# Side-chain swaps in a minibinder against a DUF3862 domain-containing protein

The target is a DUF3862 domain-containing protein from Gammaproteobacteria.

Target sequence: MKFKNVLFMLSAIMLLSACSKLTKDNYQQLEVGMSEGEVKAILGSADNCSQNIGTLTCVWGDEESKHIKVRFIADAAITFSNNGL

Starting binder sequence: SMSDPERKEMVFNLAKRRMRSLKRIMLKYKKDLSKAERLELFEELRAQIRGMLKDMKAESLLDKVEKMLEKVKKEVLADN

Co-folded model of the target and the binder:
Amino acid sequence: MKFKNVLFMLSAIMLLSACSKLTKDNYQQLEVGMSEGEVKAILGSADNCSQNIGTLTCVWGDEESKHIKVRFIADAAITFSNNGL
Amino acid sequence: SMSDPERKEMVFNLAKRRMRSLKRIMLKYKKDLSKAERLELFEELRAQIRGMLKDMKAESLLDKVEKMLEKVKKEVLADN
């Protein structure tokens, strides 16, 4: 039982990692002009979004490690970048 | 597998498409952005495209792409 529980937890961690949408393939699907909804369809829900005058910046992942960042003007992606993919 | 000229053509066409799209969007919303904001967004596109050239082993295109980027910069930063 306890060894099996450890295996289940390790498998769950691996499944979470394998289900990550922070991949080069997904990043390469992004295009300038995509709506926030279109980006979320590829990347899932953003982990953090911050509104500035005229722009919305959303981050998937952790800014200190693996992440994708997208900036929007009026619901249109204008720039995007990544680190650690 | 894609040949070197085919890869570079694909990367160049992608860079051009992104420049065209950014220019279209920024000019449409130019009145909603300060000049400083327009510069910041342009520099982010420039960094994205330079990163793509590096990642796709197409850095030989850098001079040609940078000349195009400079033209886009002037257009999106214009005061009118």

Every structure and binding outcome here is a computer prediction, not a measurement.

## 1. S21F and Q48V

Binding is modelled for the S21F, Q48V design, and the result is a large loss relative to the starting binder, our first template. In the template, Ser21 on the binder's first helix rests against target Val32, and Gln48 on the second helix lies against target Phe80. With both swaps, the binder cannot be placed reliably. Crowding by the new ring and the shorter reach of valine are both plausible causes. Neither swap is kept.

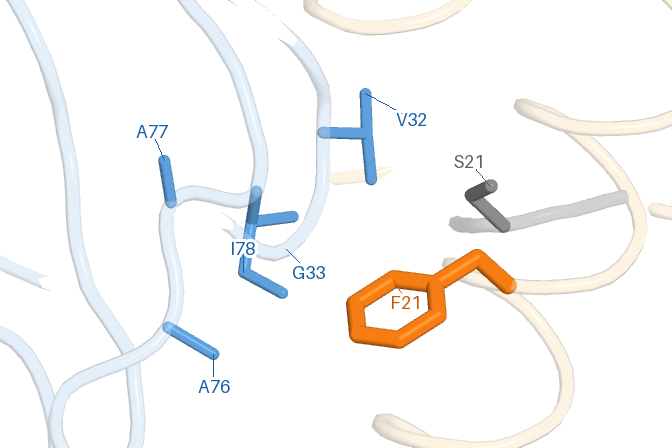
S21F near target Val32 and Ile78, with the old side chain gray, the new one orange and target residues blue. Dashes in these pictures mark polar contacts in a single prediction; a bond that most other predictions lack is treated as absent in the text.

## 2. L22F

The prediction for L22F is greatly improved binding, and this design becomes the template. On the first helix, both leucine and phenylalanine meet Ile78 on a target strand. The broad, flat ring probably covers this hydrophobic side chain better. The gain comes even though binder Leu33 and Leu41 lose contact with target Ile73.

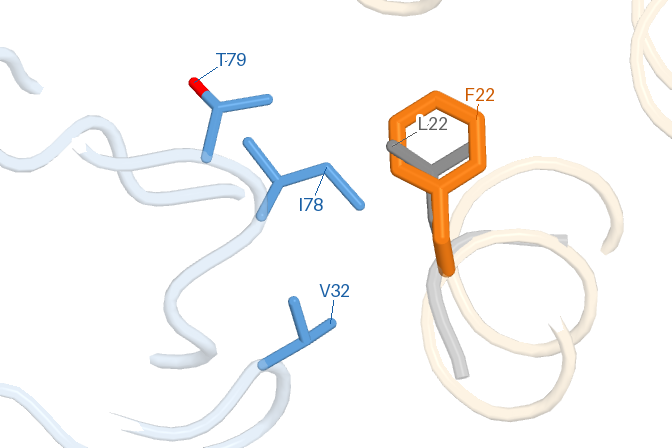
L22F beside target Val32, Ile78 and Thr79.

## 3. F22Y and L41F

The F22Y, L41F design is expected to keep about the affinity of the template, which stays in place. Binder Tyr22 still lies on target Ile78. On the second helix, Leu41 touches target Arg71, whereas Phe41 also reaches Thr55, Ile73 and Ile78. The wider contact brings no net benefit: either both swaps are neutral or their effects cancel.

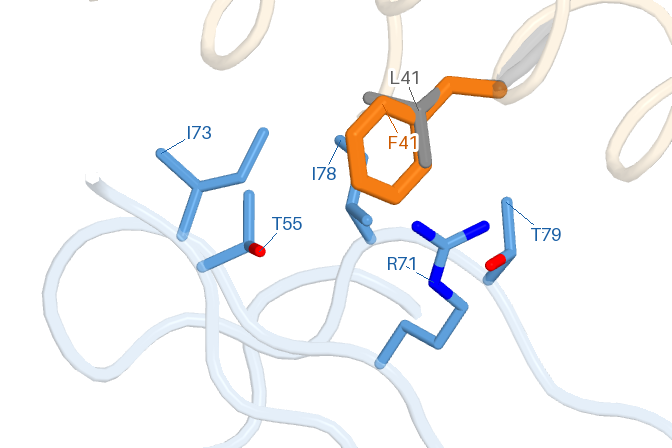
L41F among target Thr55, Arg71, Ile73 and Ile78.

## 4. R18P

For R18P, computed binding comes out roughly level with the template, and the swap is not adopted. Arg18, on the first helix, hydrogen-bonds to the backbone of target Leu30 and leans on Phe80. Proline only grazes target Val32. Since proline also tends to strain helices, this tolerance is surprising, and the contacts do not explain it.

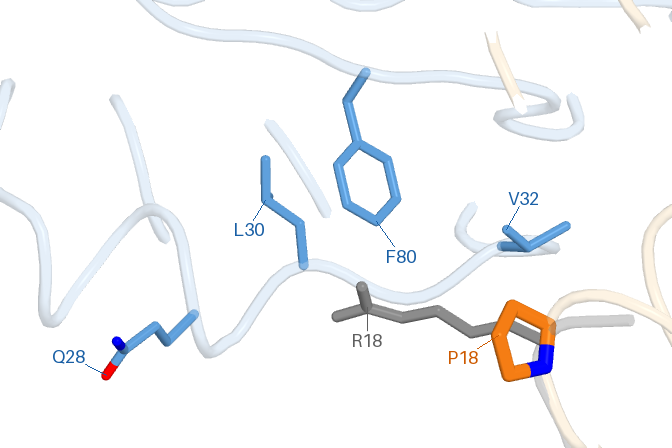
R18P near target Leu30, Val32 and Phe80.

## 5. S21V and I25Y

The model returns essentially unaltered binding for S21V with I25Y, so the template stands. Both first-helix positions keep their target partners: Val32 for residue 21, and Ala76 and Ile78 for residue 25. Binder Arg17 gains a hydrogen bond to the target's Val32 backbone and binder Arg18 a salt bridge to target Glu31, while binder Met26 leaves Ile78. These shifts may offset one another.

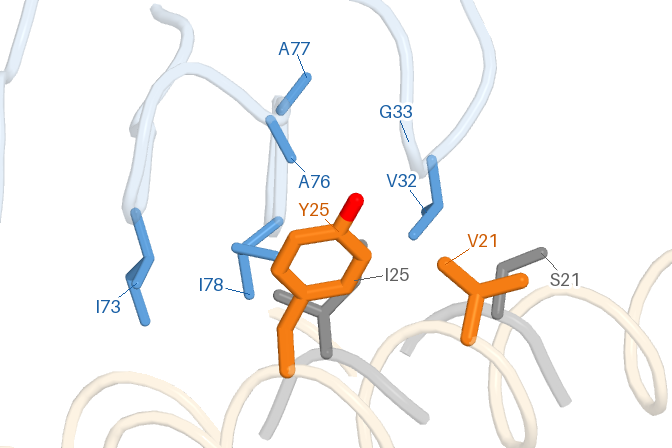
S21V and I25Y facing target Val32, Ala76 and Ile78.

## 6. F22M

The F22M design is predicted to lose much of its affinity. Binder Met22 still reaches target Ile78, and binder Leu41 picks up target Ile73, so the list of partners alone gives no warning. Methionine, like leucine, is hydrophobic but has no ring, which suggests that shape and rigidity matter here. The template keeps Phe22.

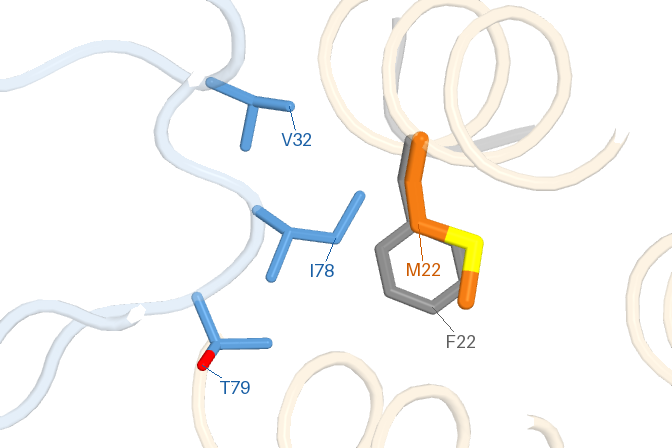
F22M beside target Val32, Ile78 and Thr79.

## 7. F22L and E44Q

When binding is computed for F22L with E44Q, it falls far below the template, and both swaps are dropped. Glu44, on the second helix, forms a salt bridge with target Arg71 and a hydrogen bond with Thr79, and glutamine lacks its charge. No dependable complex emerges to show new contacts. Because F22L undoes the large gain of design 2, the cost of E44Q itself is unknown.

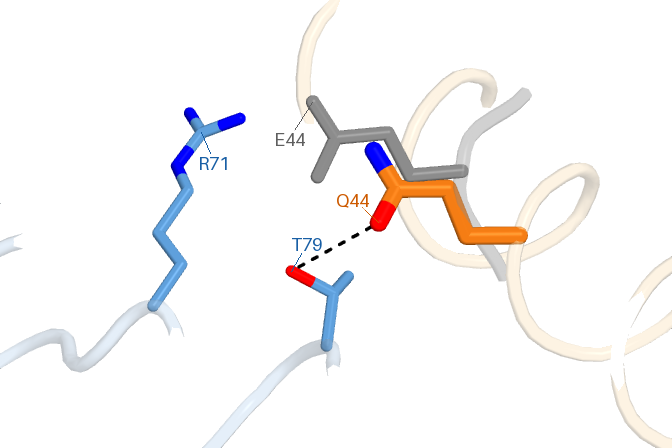
E44Q next to target Arg71 and Thr79.

## 8. F22R

The prediction for F22R is severely impaired binding, so Phe22 stays. The ring that covered target Ile78 is gone, and the model finds no convincing placement for the binder. A flexible, charged side chain is probably a poor partner for this nonpolar spot, since burying a charge strips it of water.

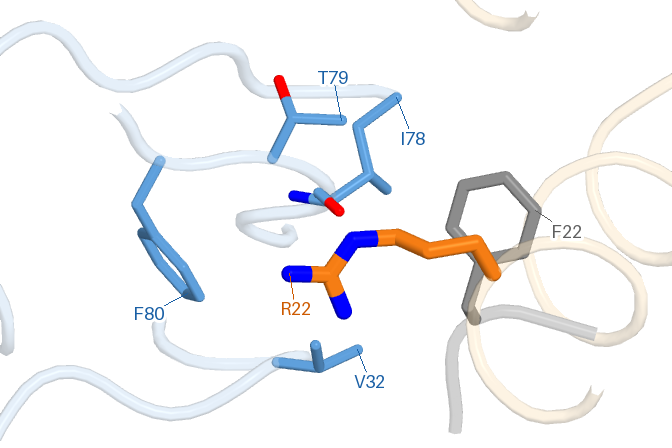
F22R near target Val32, Ile78 and Phe80.

## 9. F22W and L41F

The F22W, L41F design is expected to lose affinity and is set aside. Binder Trp22 retains the contact with target Ile78, binder Phe41 again extends from target Arg71 to Thr55, Ile73 and Ile78, and binder Ile25 gains target Val32. Design 3 differs only in having tyrosine at 22, and it matched the template. Tryptophan's double ring may therefore be too bulky, at least alongside Phe41.

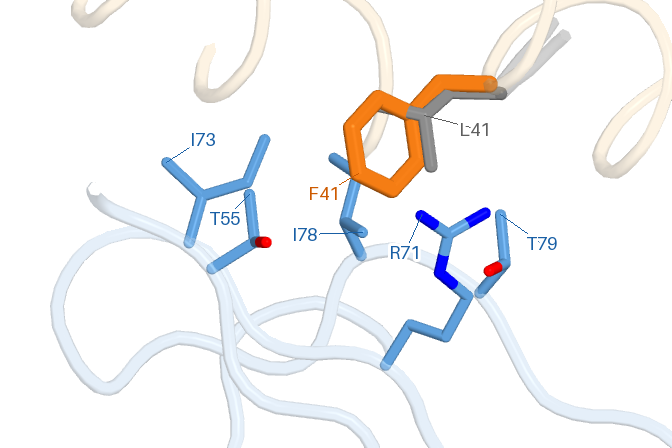
L41F among target Thr55, Arg71, Ile73 and Ile78.

## 10. F22L and M26V

Modelled binding for F22L with M26V shows a large loss, leaving the template unchanged. Phe22 and Met26, a turn apart on the first helix, both press against target Ile78. With both made smaller, the binder's position becomes uncertain. Losing the ring could be enough to explain this, so we learn little about valine at 26.

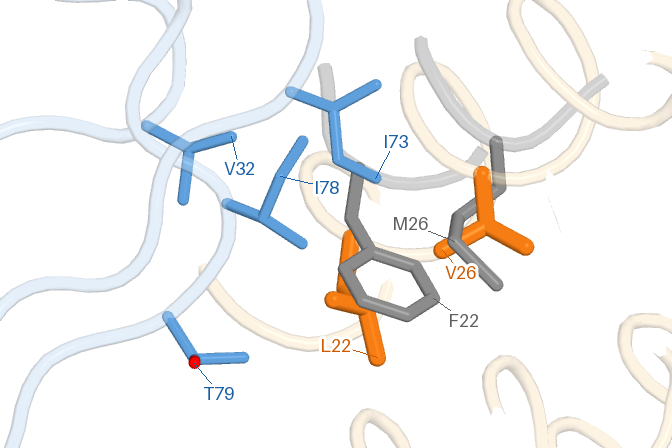
F22L and M26V facing target Val32, Ile73 and Ile78.

## 11. E40V and Q48K

For E40V with Q48K, the model gives much weaker binding, and neither swap is retained. On the template's second helix, Glu40 pairs with target Arg71, while Gln48 touches target Phe80 and hydrogen-bonds to its backbone. The new design has no trustworthy bound structure. Valine cannot form the salt bridge, and lysine may substitute poorly for the amide, but their effects cannot be separated.

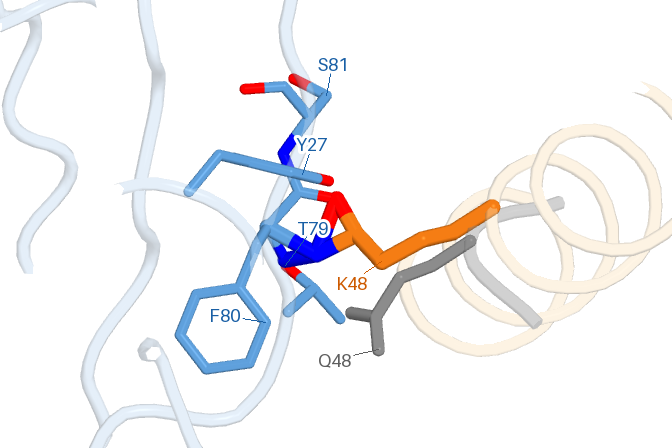
Q48K near target Tyr27, Thr79 and Phe80.

## 12. R18L

The R18L design is predicted to lose a great deal of affinity, so Arg18 remains. Leucine gives up the hydrogen bond to the target's Leu30 backbone and only brushes Val32 and Phe80. Elsewhere, binder Glu37 and Leu41 gain target Ile53 and Ile73, respectively. It is tempting to blame the missing hydrogen bond, but proline lost it too without penalty. The contacts leave the difference unexplained.

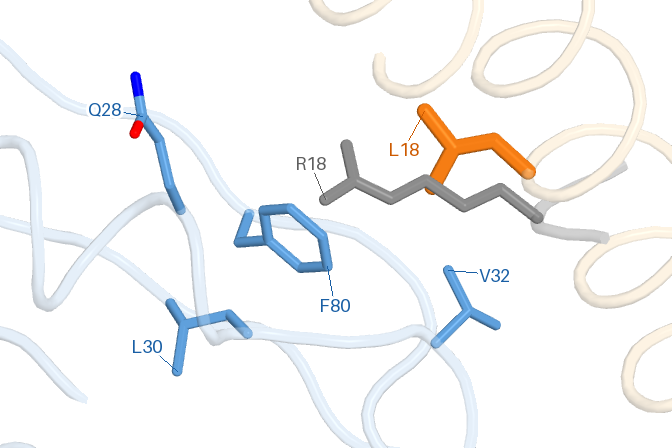
R18L near target Leu30, Val32 and Phe80.

## 13. F22L and E40Y

Binding is modelled for F22L with E40Y, and the result is a steep drop from the template, which is retained. The swaps remove both the ring on target Ile78 and a negative charge beside target Arg71, and the binder finds no well-defined seat. As in designs 7 and 10, the return to Leu22 obscures what its companion does.

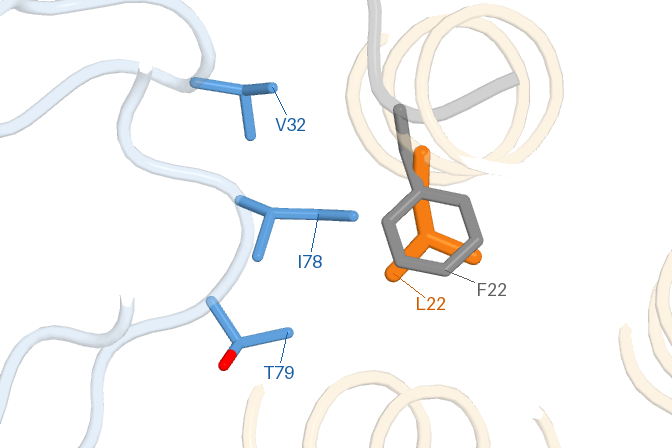
F22L beside target Val32, Ile78 and Thr79.

## 14. L45H

The prediction for L45H is about the same binding, and the swap is not carried forward. Leucine and histidine at this second-helix position each make only glancing contact with target Thr79. A side chain so loosely engaged can presumably become more polar at little cost.

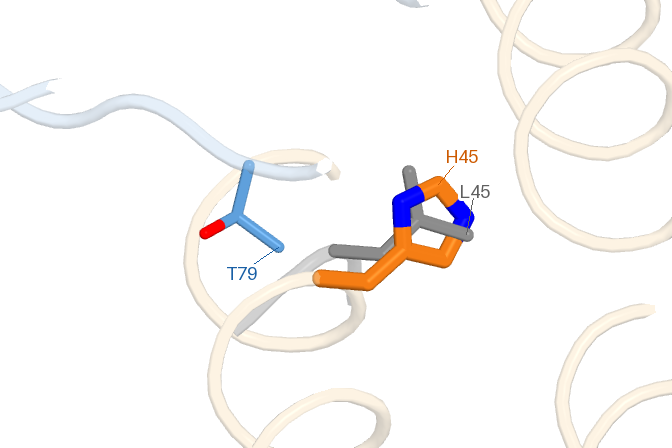
L45H next to target Thr79.

## 15. R18M and E40G

The R18M, E40G design is expected to have far less affinity and is discarded. Binder Met18 merely skims target Val32, where arginine engaged Leu30 and Phe80. Binder Gly40 loses the salt bridge to target Arg71 and makes no lasting contact. Glycine may also loosen the helix, though either swap could account for the result.

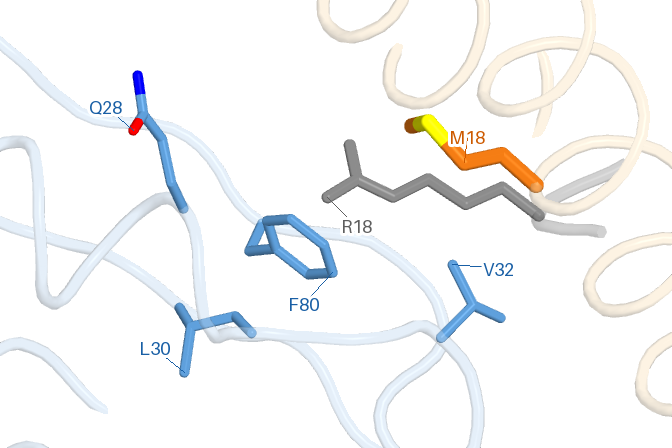
R18M near target Leu30, Val32 and Phe80.

## 16. E40G and Q48V

For E40G with Q48V, computed binding lands well below the template, a large loss, and neither swap is kept. Binder Gly40 again lets go of target Arg71, as does neighbouring Leu41. Binder Val48 still touches target Phe80 but has no amide to bond with its backbone. The loss of polar contacts at two points on the second helix is a likely cause, with each swap's share unknown.

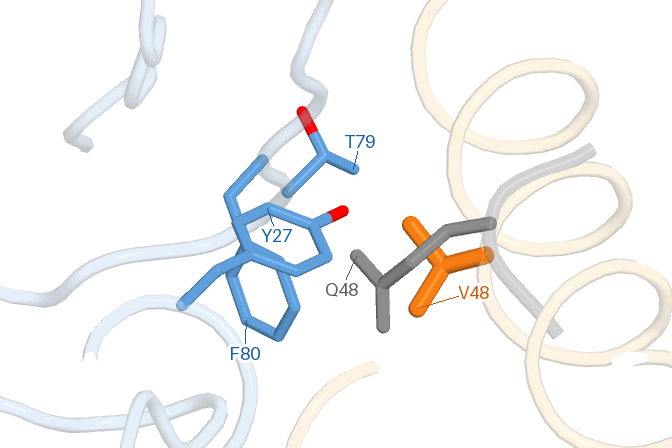
Q48V near target Tyr27, Thr79 and Phe80.

## 17. L41I and M56Y

The model returns improved binding for L41I with M56Y, and both swaps enter the template. Binder Ile41 keeps leucine's contact with target Arg71 and adds Ile78. Farther along the second helix, Met56 had no consistent partner, while Tyr56 lightly touches target Gln28. Binder Glu44 stops resting against Arg71 but keeps its salt bridge. Extra hydrophobic cover for Ile78 is a plausible explanation, although neither swap is tested alone.

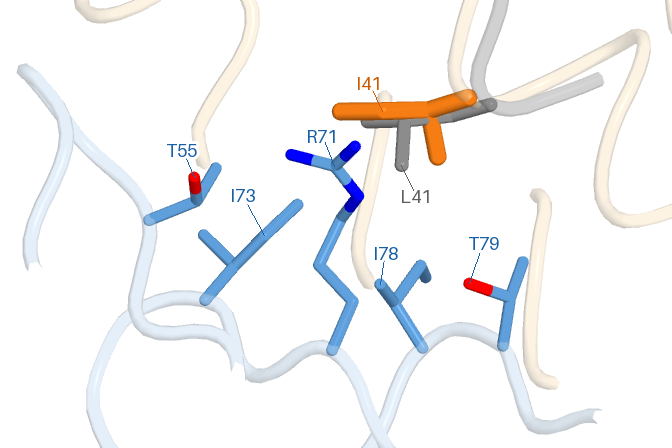
L41I among target Arg71, Ile73 and Ile78.

## 18. I41E and Q48T

The I41E, Q48T design is predicted to lose affinity heavily, so the template holds. Binder Glu41 stays against target Arg71 and Ile78, adding a salt bridge to Arg71 and a hydrogen bond to Thr79. Binder Thr48 keeps the backbone hydrogen bond to target Phe80 but no longer nestles against that residue.

Elsewhere, binder Phe22 and Met26 leave target Ile78, and binder Arg18 leaves target Val32, while binder Ile25 and Leu33 gain target Val32 and Ile73, respectively. The new polar bonds apparently cannot repay the disrupted packing around Ile78.

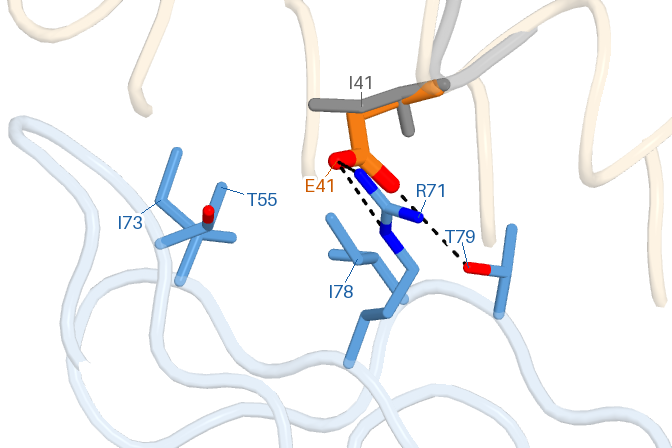
I41E among target Arg71, Ile78 and Thr79.

## What this target wants from a binder

The best design in the series carries L22F, L41I and M56Y, and it is predicted to bind far better than the start, with a confidently modelled interface.

Its sequence: SMSDPERKEMVFNLAKRRMRSFKRIMLKYKKDLSKAERLEIFEELRAQIRGMLKDYKAESLLDKVEKMLEKVKKEVLADN

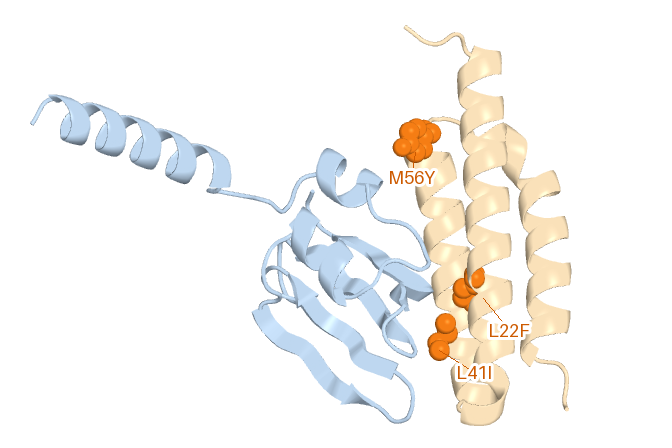
The whole final complex, with the target pale blue, the binder pale orange and the side chains changed by L22F, L41I and M56Y as orange spheres.

The predictions favor hydrophobic cover centred on target Ile78. The clearest preference is for a single aromatic ring at binder position 22: phenylalanine, or tyrosine when accompanied by Phe41. Leucine, methionine and arginine fare far worse, and tryptophan falls short of tyrosine. Binder Ile25, Met26 and Ile41 complete the cluster, and Tyr29 extends it to target Ile73 and Ala74.

Beside this patch, the predictions favor keeping binder Glu40 and Glu44 opposite target Arg71, and binder Gln48 against target Phe80. Every design that changes one of them does far worse, though always with a second swap present. Binder Arg18 is best retained, since leucine is costly even though proline is tolerated. Position 45 accepts histidine, and positions 21 and 25 accept valine and tyrosine together.

Above all, the predictions argue against removing the ring at 22 or adding polar contacts at the expense of packing around target Ile78.